# Side-chain edits in a nanobody against a HEPN domain-containing protein

The target is a HEPN domain-containing protein from Pseudomonadota: MNVDDLMTKAAQAAESARALLTRGDADGACNRAYYAMFDAARAALRAAGHDVGKTHRGLLNAFNDLLVKDGPMPKETGRLLKHAEAFRYVADYSDNAVDLADARNMVEQAESFVMTVRSILERLAPDSDHAPDMGQR

The starting nanobody, numbered sequentially along its chain, is: DVQLVESGGGLVQAGGSLRLSCAASGFTFSEYDMHWGRQAPGKGREWVSGITTSGSTTAYASSVKGRFTISRDNAKNTLYLQMNNLKPEDTALYYCARQNGYSVRNSYWGQGTQVTVSS

Backbone model:
Amino acid sequence: MNVDDLMTKAAQAAESARALLTRGDADGACNRAYYAMFDAARAALRAAGHDVGKTHRGLLNAFNDLLVKDGPMPKETGRLLKHAEAFRYVADYSDNAVDLADARNMVEQAESFVMTVRSILERLAPDSDHAPDMGQR
Amino acid sequence: DVQLVESGGGLVQAGGSLRLSCAASGFTFSEYDMHWGRQAPGKGREWVSGITTSGSTTAYASSVKGRFTISRDNAKNTLYLQMNNLKPEDTALYYCARQNGYSVRNSYWGQGTQVTVSS
Repeated sequence: MNVDDLMTKAAQAAESARALLTRGDADGACNRAYYAMFDAARAALRAAGHDVGKTHRGLLNAFNDLLVKDGPMPKETGRLLKHAEAFRYVADYSDNAVDLADARNMVEQAESFVMTVRSILERLAPDSDHAPDMGQR
Repeated sequence: DVQLVESGGGLVQAGGSLRLSCAASGFTFSEYDMHWGRQAPGKGREWVSGITTSGSTTAYASSVKGRFTISRDNAKNTLYLQMNNLKPEDTALYYCARQNGYSVRNSYWGQGTQVTVSS
């Protein structure tokens, strides 16, 4: 799956998360928000030429070590991804239902994460209207 | 034809405020995520902020979060950037961009408006 396919998958998952939130399905919304962020993180690692990890923990570690620590991704994206992983872990092992306020925050964080990652990946693309002959033909 | 025309730039002292506008035409504005970017002299492009089609979600670069607010008025086909507590480091050409779908390429960029923050 190439970078554009992964970003499309991430964006679609974020849209599904918003739709589930609107329906009052807090658990479903959080689930889709979580996968949206991990698919966007996978796209970013692929765009930087790294093999993506097979596990979500491996993917989280690679994103932070390779793209946040020294790279183009802001510290906030690393924080959001860690929060998403931690929140899924607590939700999996807790009796408490996810409340709608927490689900709303997760959906907003996923939308913000996906938008941020996509925008930074585009910044690494060739210049547009300020440099008309950007080395292509 | 797609057009994005930025305005509201100028000279302002550190700590001051400016509000940028981007007038959009030639496309259905409400169907596109929109962004602000900037380019300081001698530096590469920096993404500043983005906003979803409805305005329900916003995102900010860490350097501007808490000081800048992106907004949109879909009835007026206009994107805004409220910039508060401006710093000399905010000096740049500011431009708006239309996001073309989910692809990481092919955003359409405006020409920009200059913001200069004096110490």

Every structure here, and every gain, loss or lack of change in binding, is a computational estimate rather than a measurement.

## Trial 1: His35 to Asn

The binder's His35, in CDR1, rests against target Met115 and hydrogen-bonds to target Ser119. Changing it to Asn is predicted to weaken binding, so His stays. The variant cannot be placed reliably, but the smaller amide may cover the methionine less well than the ring does.

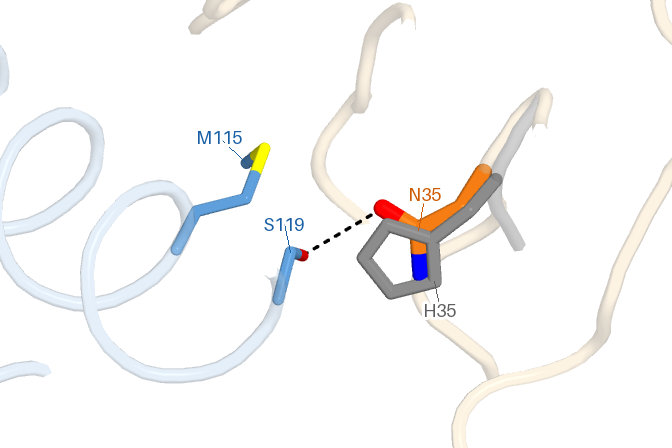
His35 to Asn, with the old side chain in gray, the new one in orange, and target Met115 and Ser119 in blue. In every panel, a dashed line is a polar contact in that particular model; a bond that most other predictions lack is treated as absent in the text.

## Trial 2: Val104 to Phe

In CDR3, Val104 sits among target Val3, Met7 and Leu121, with a backbone hydrogen bond to target Asp4. Phe here weakens predicted binding and is dropped. No dependable pose emerges, though a plausible reading is that this hydrophobic patch has too little room for a ring.

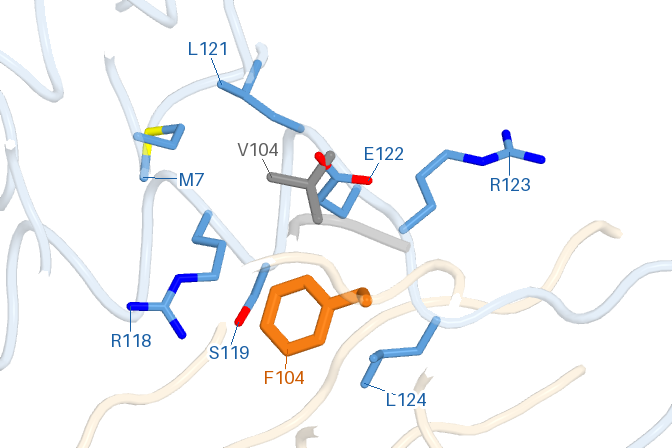
Val104 to Phe, with target residues including Met7, Leu121 and Glu122.

## Trial 3: Ser56 to Ile

Ser56, in CDR2, only grazes target Arg18. The edit to Ile is predicted to strengthen binding, making this the best design so far. Ile56 lies against target Glu108. Glutamate has a hydrocarbon stem beneath its charge, and the larger, nonpolar side chain probably buries surface that serine cannot reach.

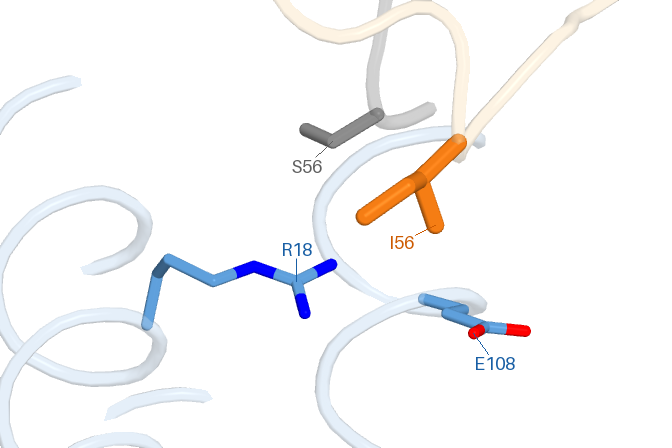
Ser56 to Ile, with target Arg18 and Glu108.

## Trial 4: Arg105 to Leu

Arg105 of CDR3 makes only glancing contact with target Arg118, Glu122, Pro126 and Asp127. With Leu in its place, binding is expected to weaken, and Arg is retained. The resulting pose is uncertain, and the light original contacts explain little. Perhaps the positive charge is useful near the target's acidic residues.

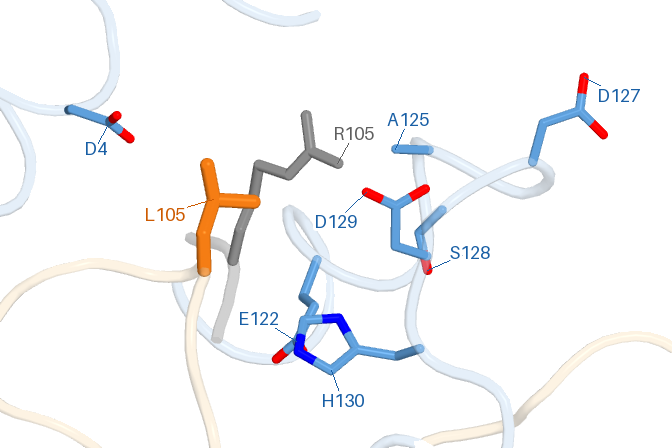
Arg105 to Leu, with target residues including Asp4, Glu122 and Asp127.

## Trial 5: Val104 to Phe

In the design carrying Ile56, the binder's Val104 contacts target Met7 and Leu121 and has its backbone hydrogen bond to target Asp4. Substituting Phe is predicted to weaken binding sharply, so Val remains. The model gives no trustworthy placement, leaving crowding by the ring as an inference.

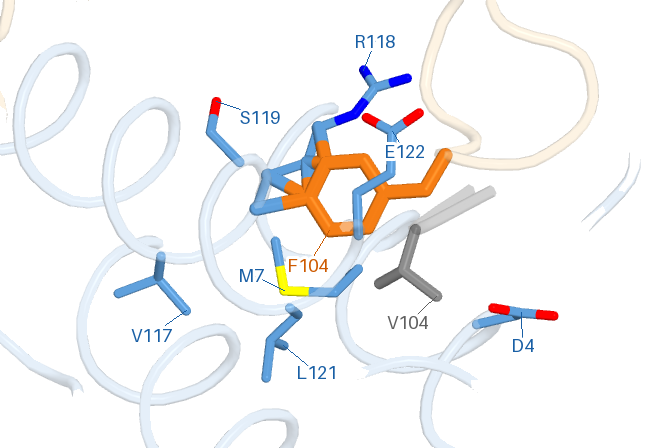
Val104 to Phe, with target residues including Asp4, Met7 and Leu121.

## Trial 6: Ser103 to Thr

Ser103, in CDR3, makes a backbone hydrogen bond to target Arg118. Thr strengthens predicted binding and joins Ile56 in the best design so far. It keeps that bond and adds packing against target Asp4, while the binder's framework Arg45 gains a hydrogen bond to the backbone of target Ser128. The extra methyl group likely fills a little space, and its branching may also steady the loop.

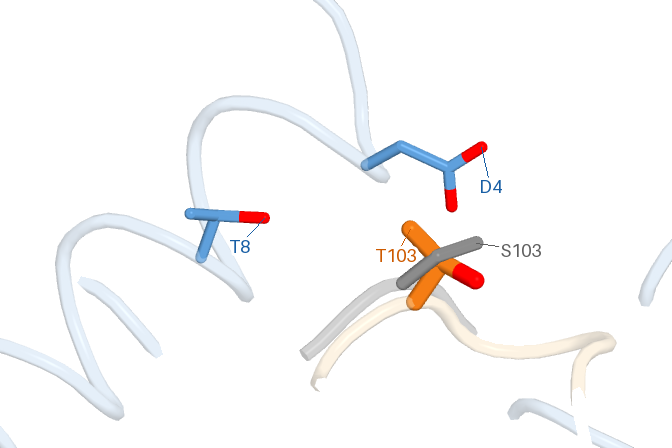
Ser103 to Thr, with target Asp4 and Thr8.

## Trial 7: Ala59 to Ile and Gln99 to Met

Ala59 in CDR2 touches target Met115, and Gln99 in CDR3 lies against target Arg118. Changing them to Ile and Met, respectively, greatly weakens computed binding, and neither edit is kept. There is no reliable pose to inspect. Ile may be too bulky, or Met may suit the arginine less than a polar amide does, but the effects cannot be separated.

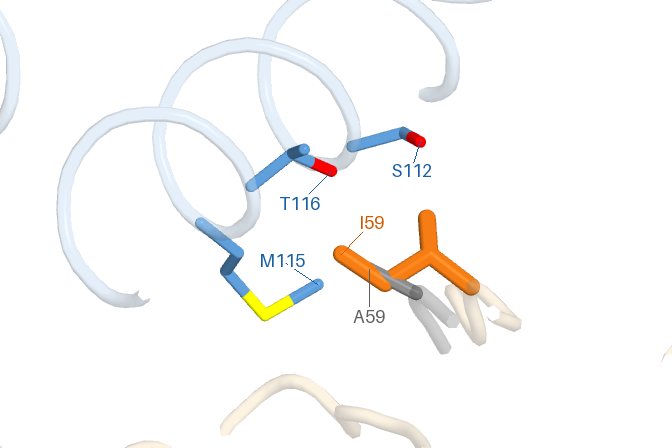
Ala59 to Ile, with target Ser112, Met115 and Thr116.

## Trial 8: His35 to Tyr

In the best design so far, His35 still leans on target Met115, though without the hydrogen bond to target Ser119. Tyr is predicted to weaken binding severely and is set aside. Its contacts are unresolved, but the longer aromatic side chain may overfill a space that accommodates histidine.

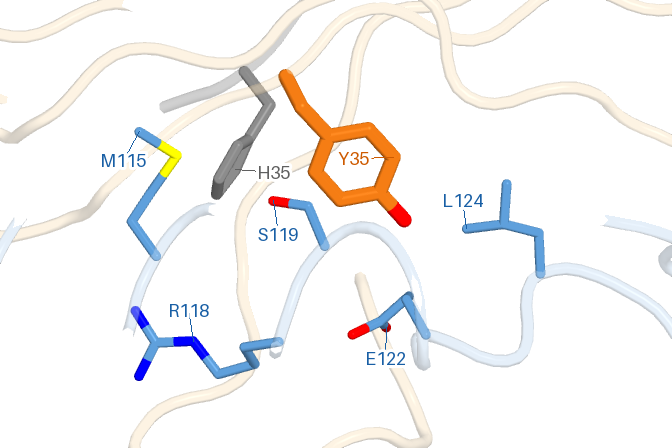
His35 to Tyr, with target residues including Met115, Arg118 and Ser119.

## Trial 9: Gln99 to Pro

The binder's Gln99, which meets target Arg118 at the start of CDR3, becomes Pro. Predicted binding is far weaker, so Gln stays. The variant has no well-defined pose. Proline removes the long side chain and restricts the backbone, and either change could disturb how the loop meets the target.

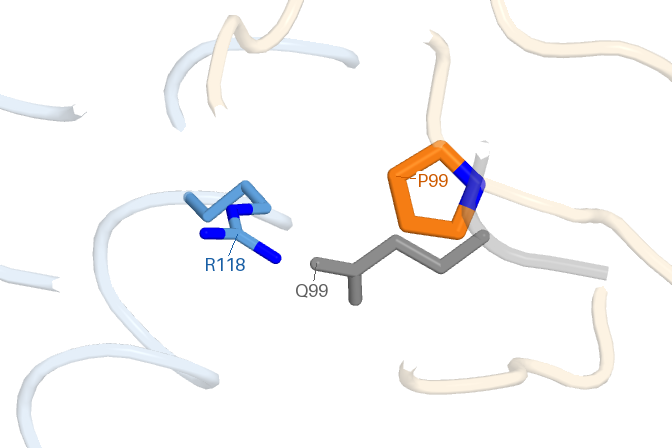
Gln99 to Pro, with target Arg118.

## Trial 10: Tyr102 to Ile and Thr103 to Tyr

Tyr102 of CDR3 stretches along target Thr8, Ala11, Gln12 and Glu15, hydrogen-bonding to the last. Its neighbour Thr103 contacts target Asp4 and has a backbone hydrogen bond to target Arg118. Together, Ile102 and Tyr103 are predicted to weaken binding greatly, and both are discarded. Without a credible pose, the cause could be the loss of a broad ring against the helix, excess bulk next door, or both.

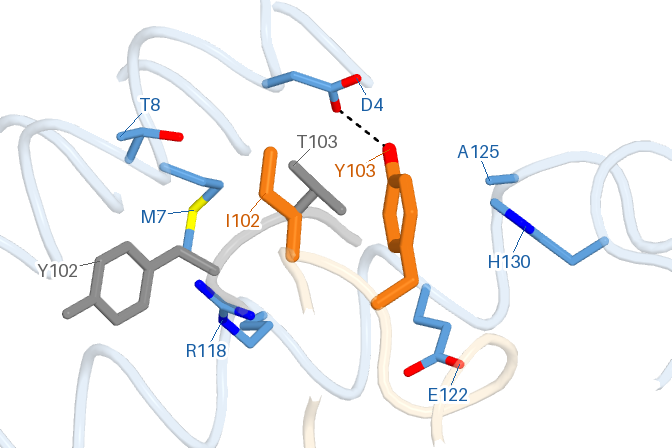
Tyr102 to Ile and Thr103 to Tyr, with target residues including Asp4, Met7, Thr8 and Arg118.

## Trial 11: His35 to Ala

Here the binder's His35 is cut back to Ala, removing the ring that rests on target Met115. Modelled binding weakens markedly, and His is retained. The new arrangement is uncertain. With Asn, Tyr and Ala all faring worse, the position seems to need something close to histidine's size and shape.

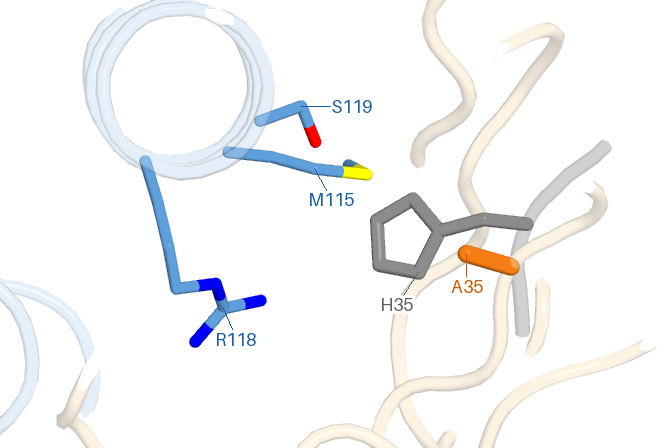
His35 to Ala, with target Met115, Arg118 and Ser119.

## Trial 12: Gly50 to Phe

Gly50, at the start of CDR2, only brushes target Met115. Introducing Phe is expected to weaken binding substantially, so Gly remains. The variant cannot be positioned with confidence. A faint contact need not mean spare room, and the ring may collide with the target or with neighbouring binder side chains.

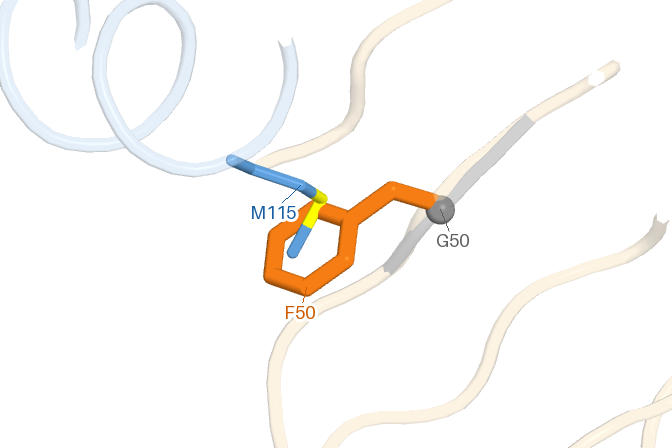
Gly50 to Phe, with the variant laid onto the earlier design's pose beside target Met115.

## Trial 13: Thr58 to Asn and Val104 to His

Thr58 in CDR2 lightly contacts target Ser112, while Val104 in CDR3 meets target Leu121 and makes its backbone hydrogen bond to target Asp4. The combination of Asn58 and His104 gives much weaker predicted binding and is not carried forward. No firm pose results. A polar ring on a hydrophobic patch is a reasonable suspect, although Asn58 may also contribute.

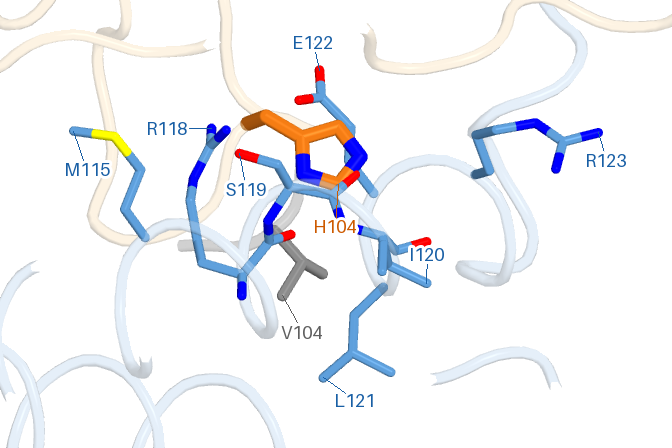
Val104 to His, with the variant laid onto the earlier design's pose and target residues including Arg118, Leu121 and Glu122.

## Trial 14: Val104 to Phe

With Ile56 and Thr103 both present, the binder's Val104 sits against target Leu121 and bonds through the backbone to target Asp4. Phe is predicted to weaken binding strongly and is rejected.

Phe104 lies against target Glu122, having left both of valine's partners. The binder also loses Thr103's packing against target Asp4, Ser107's hydrogen bond to target Arg118, and Arg45's bond to the backbone of target Ser128. This suggests that the ring cannot take valine's place and displaces the surrounding loop.

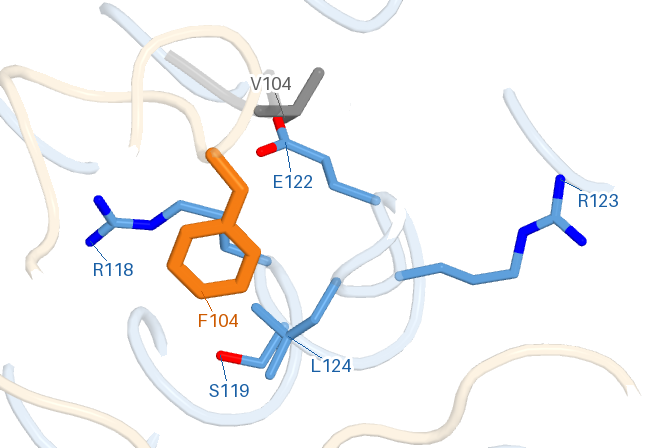
Val104 to Phe, with the old binder laid onto the new pose and target residues including Arg118, Ser119 and Glu122.

## Trial 15: Thr53 to Lys and Asn106 to Gly

Thr53 in CDR2 has no persistent contact with the target, and Asn106 in CDR3 just skims target Arg118 and Glu122. Replacing them with Lys and Gly is predicted to strengthen binding greatly, and both enter the best design so far.

Lys53 forms a salt bridge with target Glu15, while Gly106 only grazes target Glu122. The binder's Ile56 gains packing against target Arg18, and its Arg45 loses the hydrogen bond to the backbone of target Ser128. The new charge pair is an appealing explanation, but glycine may also relax CDR3, and neither edit is tested alone.

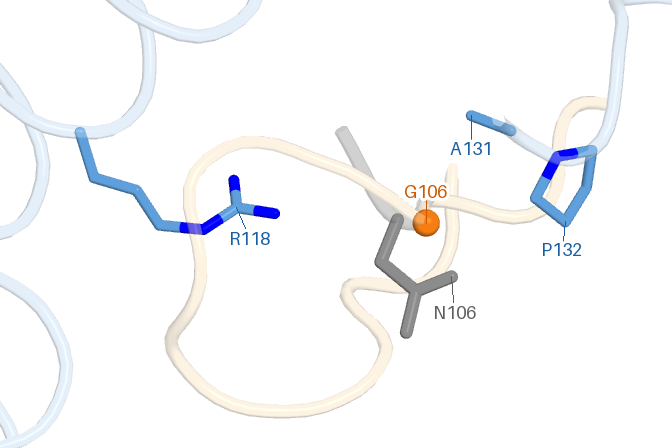
Asn106 to Gly, with target Arg118, Ala131 and Pro132.

## Trial 16: Gly101 to Ser and Tyr102 to Phe

In CDR3, Gly101 scarcely reaches target Arg118, while Tyr102 covers target Thr8, Ala11, Gln12 and Glu15 and hydrogen-bonds to that glutamate. With Ser101 and Phe102, computed binding weakens sharply, so both original residues stay.

Phe102 still touches target Thr8 and Gln12 and adds a backbone hydrogen bond to Thr8, but loses target Ala11 and Glu15. The binder's Ser101 and Asn100 gain backbone bonds to target Arg118. Its Thr52 picks up target Met115 as its Asp33 lets go, and its Thr103 and Val104 lose packing against target Asp4 and Val3, respectively. The new bonds apparently fail to repay these losses. The missing tyrosine hydroxyl may matter, but Ser101 could also reshape the loop.

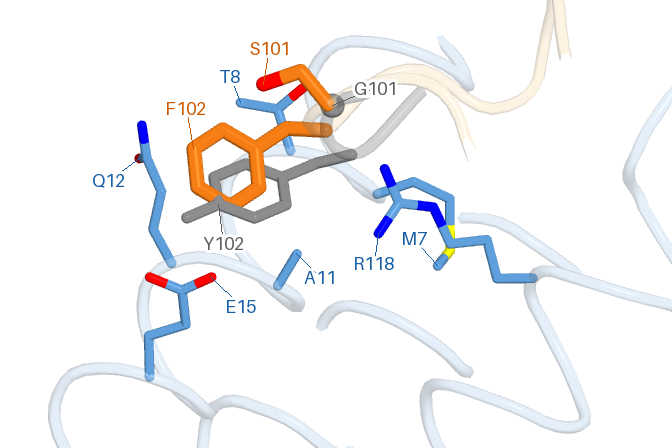
Tyr102 to Phe and Gly101 to Ser, with target residues including Thr8, Gln12, Glu15 and Arg118.

## Trial 17: Ile56 to Val and Val104 to Phe

The binder's Ile56 now contacts target Arg18 and Glu108. Its Val104 nestles among target Val3, Met7 and Leu121, with the backbone bond to target Asp4. Val56 and Phe104 together are predicted to weaken binding greatly, and neither is adopted.

The shorter Val56 hardly reaches its partners, Phe104 lies on target Leu121 and Glu122, and the binder's Ser107 loses its hydrogen bonds to that glutamate. Given its effect alone, Phe104 probably accounts for much of the loss, while Val56's share is unknown.

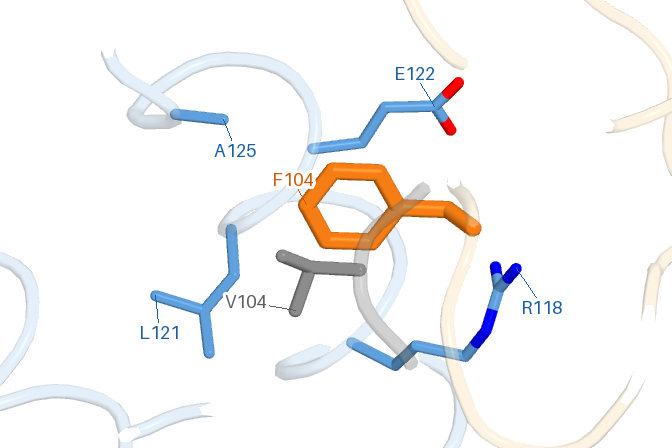
Val104 to Phe, with the old binder laid onto the new pose and target Arg118, Leu121, Glu122 and Ala125.

## Trial 18: Ile51 to Val and Tyr108 to Leu

Ile51 in CDR2 has marginal contact with target Met115, and Tyr108 in CDR3 has no lasting target partner. Changing them to Val and Leu leaves predicted binding essentially unchanged, and the best design so far stands. Val51 remains marginal and Leu108 finds no steady contact, which suggests that both side chains are peripheral to the interface.

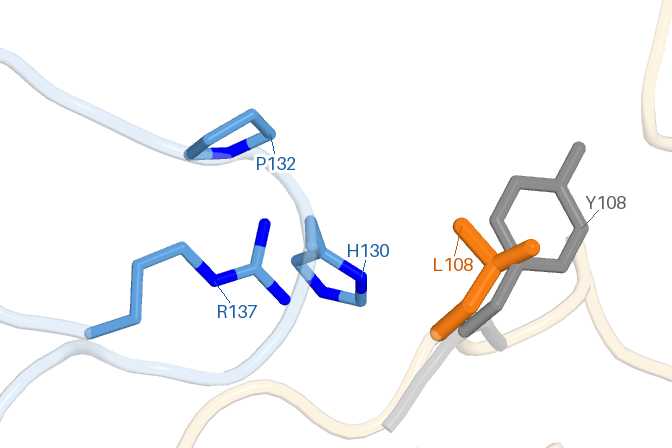
Tyr108 to Leu, with target His130, Pro132 and Arg137.

## The final design

The best design overall carries Thr53 to Lys, Ser56 to Ile, Ser103 to Thr and Asn106 to Gly. It is predicted to bind far more strongly than the start, and its interface is modelled with confidence.

Its sequence is: DVQLVESGGGLVQAGGSLRLSCAASGFTFSEYDMHWGRQAPGKGREWVSGITKSGITTAYASSVKGRFTISRDNAKNTLYLQMNNLKPEDTALYYCARQNGYTVRGSYWGQGTQVTVSS

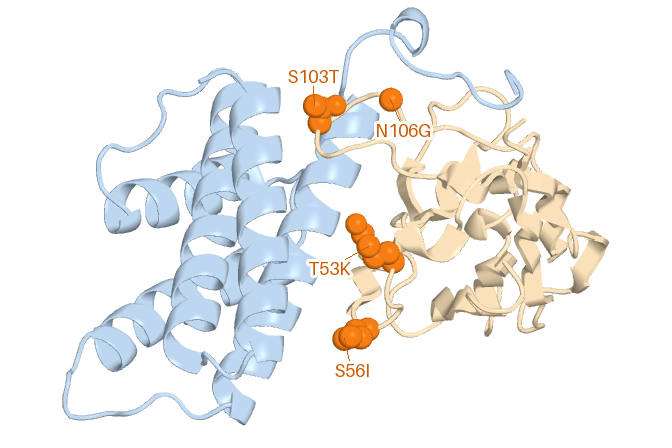
The whole final complex, with the target in pale blue, the binder in pale orange, and side chains that differ from the start as orange spheres.

## What this target wants from a binder

The predictions favor a closely fitted CDR3 across the target's helices. They prefer tyrosine at binder position 102, lying along target Thr8 to Glu15 with a hydrogen bond to the glutamate, then a small branched Thr103 against target Asp4. Position 104 is best served by compact, hydrophobic valine against target Val3, Met7 and Leu121. The binder's polar Gln99 and Ser107 meet target Arg118, with Ser107 also bonding to target Glu122.

Around target Met115, the predictions favor keeping the binder's His35 and small residues at 50 and 59, although 59 is edited only in a pair. The binder's Asp33 also touches that methionine, its Trp47 meets target Thr116 and Ser119, and its Thr57 meets target Glu111 and Ser112, but no edit tests these.

The predicted gains come at lightly engaged positions. Besides Thr103, they favor a nonpolar Ile56 against target Arg18 and Glu108, and a positive Lys53 facing target Glu15, taken together with a flexible Gly106. In the binder, they argue against rings at 50 and 104, proline at 99, leucine for Arg105, and either shrinking or enlarging His35.